# Antibody mutations at a Spy/CpxP chaperone interface

The target was a Spy/CpxP family protein refolding chaperone from Bradyrhizobium, or possibly one domain of it.

Target sequence: MLHPAGKQKEALDRLGEATAKGVEGLQAACPNDVPLTPVGRLEAMQHRLEAMLQAAKLVEPALDEFYATLSSEQKARFNTLQQRAGS

Starting antibody Fv: VH: QVQLQQSGGGSVKPGGSLKLSCSASGFPVEFYLMSWVRQTPEKRLEWVASMYLFGITFYPDTVKGRFTISRDTVKNIVYLQMSSLRSEDTAMYYCVRFFGSNRYWGQGTTVTVSS VL: DVLLTQTPLSLPVSLGEQASISCRSSQSLTSDYGNTYLEWYLQKPGQSPKLLIYKASNRASGVPDRFSGSGSGTDFTLKISRVEAEDLGIYYCFQNYDYPLTFGGGTKLEIK

Here is the predicted structure of the unmutated complex.
């Protein structure tokens, strides 16, 4: 399917790093304790939403860069990627 | 704390099969480049498989068609299914996580292929 | 495929001496963006390999500053300014630029 070399490999690596950093940020924004008050629960939701926004900001430009390295055939395959049973 | 715990090695005759396991803790395997690297008895290091984002896999020609890297993201385990084993596949097999400037290596598991 | 050739194969040194290990690549490892994808590893007896240097010249976390890497393109050098007993083992260069990913043949550092 993909055989990344050169620019494509670099872009995929940067995408992987951005994705991992985003995941780390989301995990850090998921506290173990649920706040007792309605205001506290809303504040916790706000922190999670902000972490989601920061993850998207990290990943989107890296994904755009990686996608730009794909051939038309690779783009077609990438656009149709779905979860598949077994790999 | 990142840890990689390996299992599943052993001895088989040529043509046999083995499945290696690499249990990861401290990070989710689906978001990192997970690789298998082997060390031959002559102390040569050889990359043999990788799996990355979107389930993308990579293999050198020496093992393509015989080895399959896979993962279970619920159990957080990476596997190497080895089939049609040959004597030159005898090695210590390491599971490795690549991430930026960090490399985390499992403890290694020995695979011996002999008559 | 990218072939990495290390010299010497064996390097006997006395404690406190400088050691120098060469790695030559059959192809340039420097990208259009200026990154050079050459790494150095040390494998101590009975242990898995450990990353020392990435991108030709950057020390990995926790690696003493007596280790330094240099080079670009195809010719690379790892230097140890003052060898200590804990530096014993086999050193490998590795390229992470193009598939298949490949290692050098190794250099065994031995204390005289």
């Amino acid at each position: 399917m993909l055989h990344p070399a050169g620019k494509q490999k670099e872009a995929l690596d940067r995408l992987g790093e951005a994705t991992a950093k985003g995941v780390e940020g989301l995990q850090a924004a998921c506290p173990n304790d649920v706040p007792l008050t309605p205001v506290g629960r809303l504040e916790a939701m706000q922190h999670r939403l902000e972490a989601m926004l920061q993850a998207a900001k990290l990943v989107e430009p890296a994904l755009d860069e990686f996608y730009a390295t794909l051939s038309s055939e690779q783009k077609a395959r990438f656009n149709t990627l779905q979860q598949r049973a077994g790999s | 704390q990142v840890q990689l715990q390996q299992s599943g090695g052993g001895s088989v005759k040529p043509g046999g099969s083995l499945k290696l396991s690499c249990s990861a803790s401290g990070f989710p395997v689906e978001f990192y480049l997970m690789s298998w690297v082997r060390q031959t008895p002559e102390k040569r290091l050889e990359w043999v498989a990788s799996m990355y984002l979107f389930g993308i896999t990579f293999y050198p020609d020496t093992v393509k068609g015989r080895f399959t890297i896979s993962r279970d993201t619920v159990k957080n385990i990476v596997y190497l299914q080895m089939s049609s084993l040959r004597s030159e596949d005898t090695a210590m097999y390491y599971c490795v996580r690549f991430f930026g400037s960090n490399r985390y290596w499992g403890q290694g598991t020995t695979v011996t292929v002999s008559s | 495929d990218v072939l990495l050739t290390q010299t010497p194969l064996s390097l006997p040194v006395s404690l406190g001496e400088q050691a120098s290990i060469s790695c030559r690549s059959s192809q340039s490892l420097t990208s259009d963006y200026g990154n050079t994808y050459l790494e150095w590893y040390l494998q101590k007896p009975g242990q898995s390999p450990k990353l020392l240097i990435y991108k030709a010249s950057n020390r990995a976390s926790g690696v003493p500053d007596r280790f330094s890497g240099s080079g670009s393109g195809t010719d690379f050098t790892l230097k140890i300014s003052r060898v200590e007993a804990e530096d014993l083992g086999i050193y490998y260069c590795f390229q992470n630029y193009d598939y298949p990913l490949t290692f050098g043949g190794g250099t065994k550092l031995e204390i005289k």

The site was mostly helical, spanning target Lys7 to Gln27, along with Leu63, Phe66 and residues near both ends of the sequence. Antibody residues are marked HC (heavy chain) or LC (light chain), and unmarked residues belong to the target. Numbering runs sequentially along each chain. All structures and binding outcomes were computed, and none was checked by experiment.

## 1. HC G100N

HC Gly100, in CDR-H3, only grazed Glu17. Its mutation to asparagine did not move predicted binding. The new side chain also just brushed Glu17, apparently adding little, although HC Phe54 picked up contacts with Leu63 and Gln82. The starting design remained the parent.

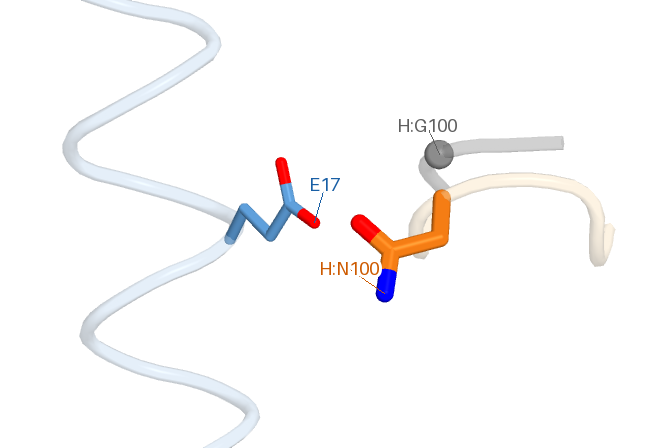
HC G100N beside target Glu17, with the old residue gray, the new one orange and the target blue. Only one of the repeated predictions is pictured each time, with dashes for its possible hydrogen bonds; the text counts only contacts that most of the models share.

## 2. LC Y37H

LC Tyr37, in CDR-L1, lay against Glu10 and hydrogen-bonded to it. In silico, histidine left affinity about the same, and it was not kept. It preserved the packing but lost the bond. New hydrogen bonds from the HC to Asp13 and Glu17 may have compensated.

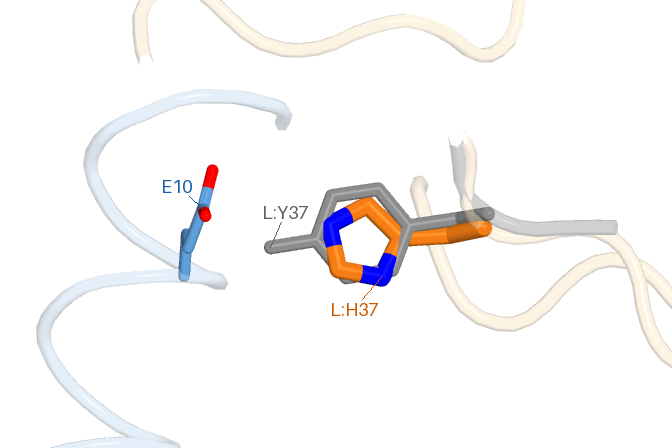
LC Y37H beside target Glu10.

## 3. HC F31H + HC Y52L

HC Phe31, in CDR-H1, rested on Thr19 and Val23, while HC Tyr52, in CDR-H2, met Leu12 and Gly16. The pair was predicted to bind more loosely than the parent and was dropped. No reliable pose emerged. Losing large aromatic surfaces was a plausible cause, but this trial could not separate the mutations.

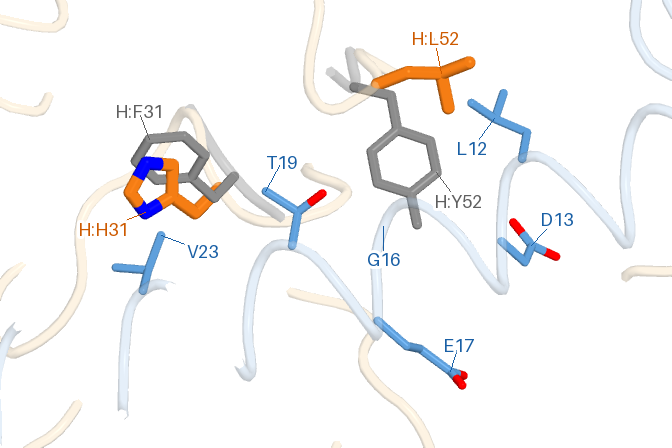
HC F31H + HC Y52L laid onto the parent's pose, with target Leu12, Gly16, Thr19 and Val23 among the residues drawn.

## 4. LC D98Y

LC Asp98, in CDR-L3, made only glancing contact with Ala5 and Lys9. With tyrosine, computed affinity worsened, and the parent stood. The variant could not be placed confidently, so its contacts offered no explanation.

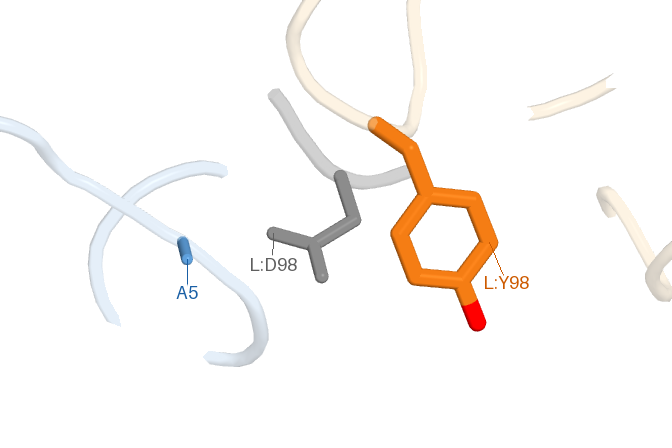
LC D98Y beside target Ala5.

## 5. HC F31R

Arginine replaced the HC Phe31 ring that covered Thr19 and Val23. The mutation impaired predicted binding and was discarded. The pose was again uncertain. Both polar replacements tried here occurred in poorer variants, suggesting that this largely nonpolar patch preferred a hydrophobic partner.

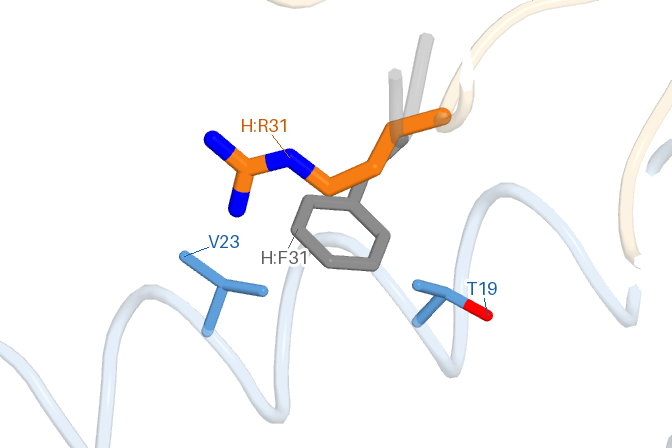
HC F31R beside target Thr19 and Val23.

## 6. LC S31R

LC Ser31, in CDR-L1, hydrogen-bonded to Glu10. In silico, arginine raised affinity, and the variant became the parent. LC Arg31 packed against Glu10, though its charge lay close to the similarly charged Lys9. Elsewhere, the HC Gly26 backbone bonded to Gln27 and HC Tyr52 to the Leu12 backbone, while some packing on Pro4, Gly6 and Ala20 disappeared. The gain may have reflected this wider resettling.

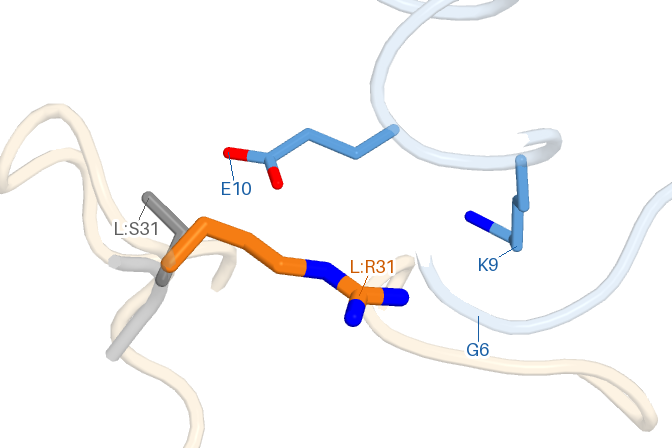
LC S31R with target Gly6, Lys9 and Glu10, the old binder laid onto the new pose.

## 7. HC F99H

HC Phe99, in CDR-H3, lay against Asp13 and Glu17. The histidine variant was predicted to be about level with the parent and was not kept. It contacted Gly16 and Ala20 and hydrogen-bonded to the Gly16 backbone. Loss of the HC Ser101 backbone bond to Glu24 may have offset this.

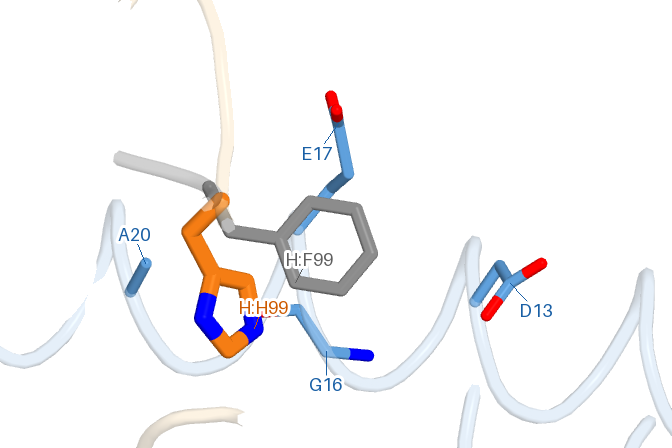
HC F99H with target Asp13, Gly16, Glu17 and Ala20.

## 8. HC F99Y + LC Y33R

HC Phe99 touched Asp13 and Glu17, and LC Tyr33, in CDR-L1, leaned on Arg14. Computed affinity was maintained, leaving the parent in place. HC Tyr99 added a hydrogen bond to Asp13 and packing on Gly16. LC Arg33 still reached Arg14 but brought two positive charges together, so gain and cost may have cancelled.

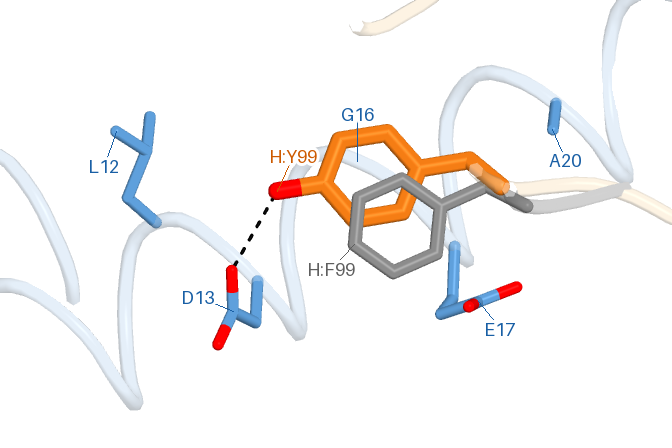
HC F99Y with target Leu12, Asp13, Gly16, Glu17 and Ala20.

## 9. HC R97S + HC G100R

In CDR-H3, HC Arg97 formed a salt bridge with Glu24, while HC Gly100 skimmed Glu17, Ala20 and Glu24. The pair did not shift predicted binding and was not adopted. HC Ser97 made no stable contact, but HC Arg100 took over the salt bridge. Apparently either position could supply the charge.

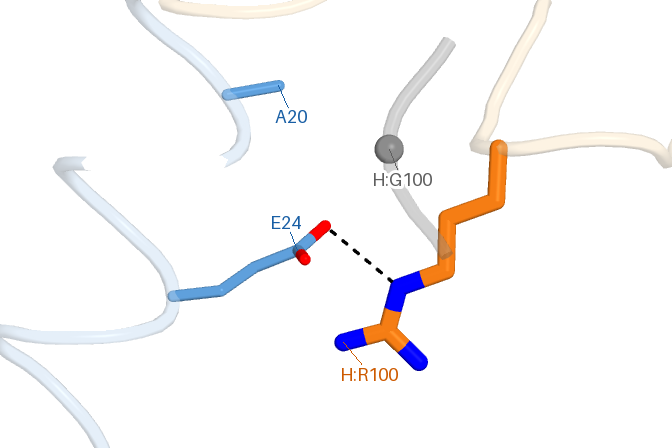
HC G100R beside target Ala20 and Glu24.

## 10. HC L53V

HC Leu53, in CDR-H2, sat against Leu12 and Leu15. Valine was predicted to raise affinity and was carried forward. It contacted Leu15 and Thr19, while HC Ile56 reached Leu12. HC Tyr32 gained a hydrogen bond to Glu24, and HC Tyr52 switched its bond from the Leu12 backbone to Asp13. The shorter side chain may have let its neighbours seat better on the helix.

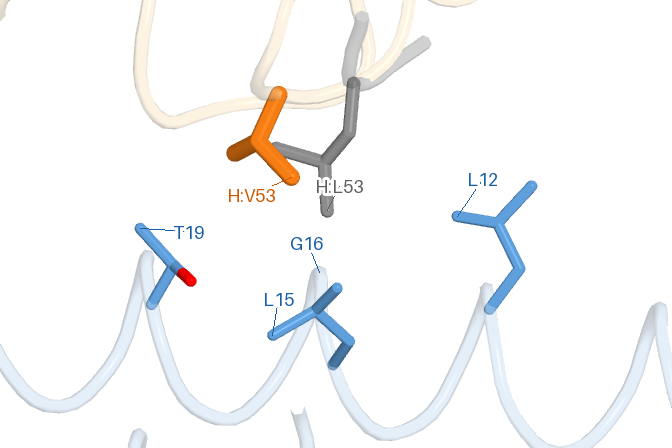
HC L53V with target Leu12, Leu15, Gly16 and Thr19.

## 11. LC D32S

LC Asp32, in CDR-L1, had no lasting target contact in this parent. The serine variant was modelled as essentially indistinguishable and was not kept. Serine did not engage the target either, which probably explained the indifference.

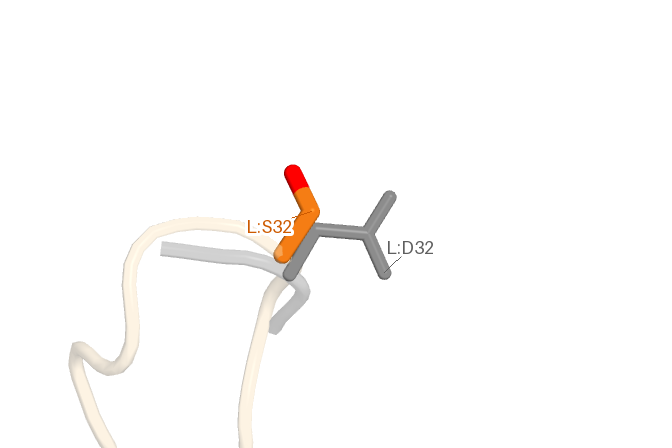
LC D32S, with no target residue near enough to draw.

## 12. HC G55K

HC Gly55, in CDR-H2, made no consistent contact with the target. With lysine, computed affinity held steady, and the parent was unchanged. The long side chain only grazed Ala85, presumably too lightly to matter.

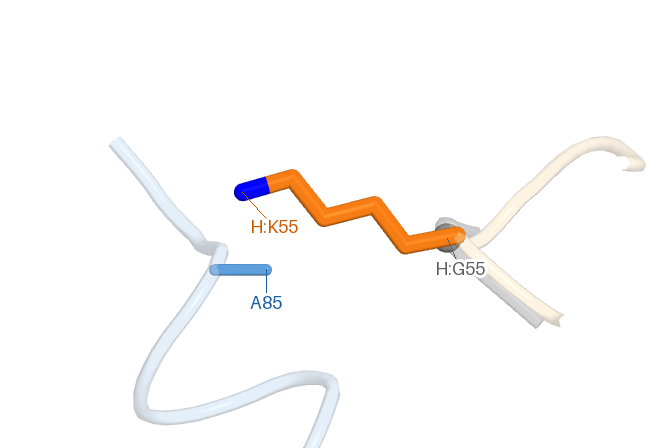
HC G55K beside target Ala85.

## 13. HC Y52H + HC G55K

HC Tyr52 packed against Leu12 and Asp13 and hydrogen-bonded to the latter, while HC Gly55 was unengaged. Together, the mutations improved predicted binding, and both entered the parent. HC His52 kept the Leu12 contact and the Asp13 bond. HC Lys55 now lay along Leu81 and bonded to the Arg84 backbone, and the HC Phe31 backbone gained bonds to Thr19 and Ala20. Since lysine alone had been neutral, the smaller ring may have allowed a fit that brought it into play. Histidine was never tested alone.

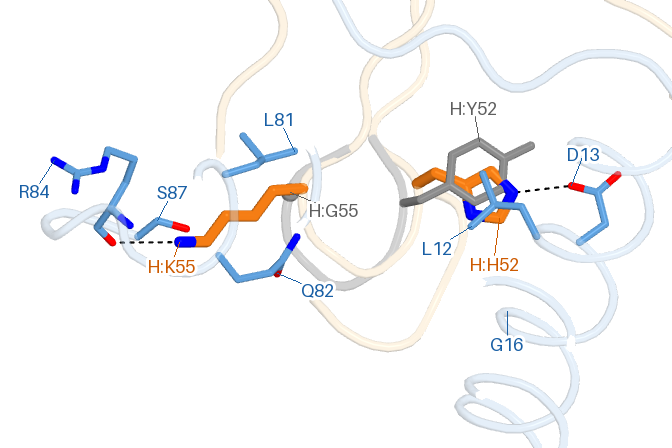
HC Y52H + HC G55K with target residues including Leu12, Asp13, Leu81 and Arg84.

## 14. HC G26Q

HC Gly26, in CDR-H1, hydrogen-bonded to Gln27 through its backbone. In silico, glutamine did not alter affinity, and it was not retained. The bond persisted, consistent with an interaction that needed no side chain.

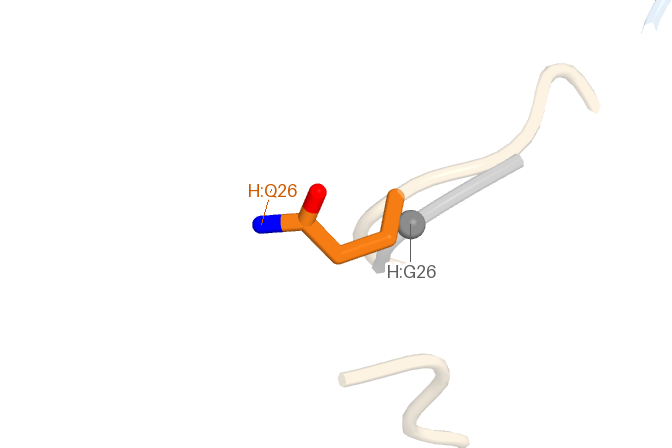
HC G26Q, with no target residue drawn.

## 15. HC Y32L + LC Y99M

HC Tyr32, in CDR-H1, covered Ala20 and hydrogen-bonded to Glu24, while LC Tyr99, in CDR-L3, rested on Lys9. The variant was predicted to be looser than the parent and was dropped. Both replacements kept their packing, and LC Arg31 gained a salt bridge to Glu10. However, leucine could not bond to Glu24, and the HC Phe31 backbone bond to Ala20 vanished. These losses may have dominated, though neither mutation was isolated.

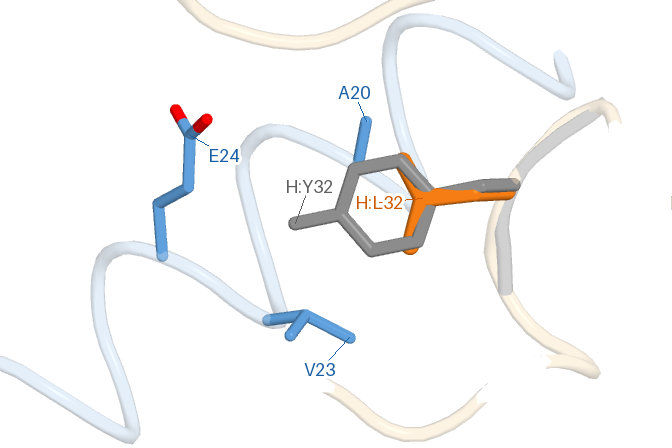
HC Y32L with target Ala20, Val23 and Glu24.

## 16. HC H52Y + LC Y33D

HC His52 touched Leu12 and bonded to Asp13, and LC Tyr33 packed against Glu10 and Arg14. Computed affinity worsened greatly, and the parent stood. HC Tyr52 still bonded to Asp13, but LC Asp33 disengaged, perhaps being too short or repelled by Glu10. The HC Phe31 backbone bonds also disappeared, possibly because the larger ring had returned. Either mutation could have contributed.

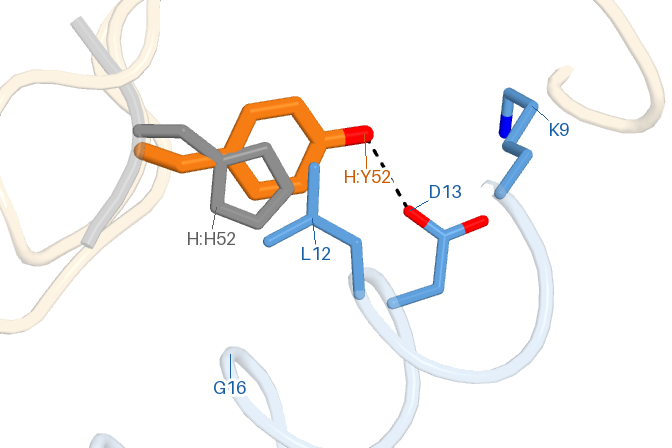
HC H52Y with target Lys9, Leu12, Asp13 and Gly16.

## What the predictions favored

The best design carried LC S31R + HC Y52H + HC L53V + HC G55K. It had a confidently modelled interface and was predicted to bind far better than the start.

Final sequence: VH: QVQLQQSGGGSVKPGGSLKLSCSASGFPVEFYLMSWVRQTPEKRLEWVASMHVFKITFYPDTVKGRFTISRDTVKNIVYLQMSSLRSEDTAMYYCVRFFGSNRYWGQGTTVTVSS VL: DVLLTQTPLSLPVSLGEQASISCRSSQSLTRDYGNTYLEWYLQKPGQSPKLLIYKASNRASGVPDRFSGSGSGTDFTLKISRVEAEDLGIYYCFQNYDYPLTFGGGTKLEIK

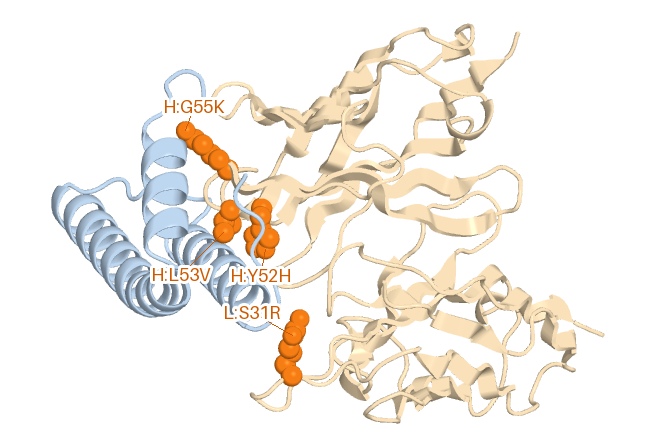
The final complex, with the target pale blue, the binder pale orange and side chains that differ from the start as orange spheres.

The predictions favored hydrophobic cover for the target's nonpolar surface: HC Phe31 on Thr19 and Val23, a compact HC Val53 on Leu15, and the unvaried HC Phe54, Ile56 and Phe58 around Leu12, Leu15 and Phe78. They also favored histidine at HC 52 combined with lysine at HC 55.

Acidic target residues took polar or positive partners. Glu10 met LC Arg31 and LC Tyr37, Asp13 met HC His52, and Glu24 met HC Tyr32 and a CDR-H3 arginine. HC 99 tolerated each aromatic ring tried, and LC 33 appeared to suit a side chain long enough to reach Arg14.

The predictions argued against arginine at HC 31 and tyrosine at LC 98. Leucine at HC 32 or HC 52, histidine at HC 31, methionine at LC 99 and aspartate at LC 33 were also suspect, although each was tested only within a pair.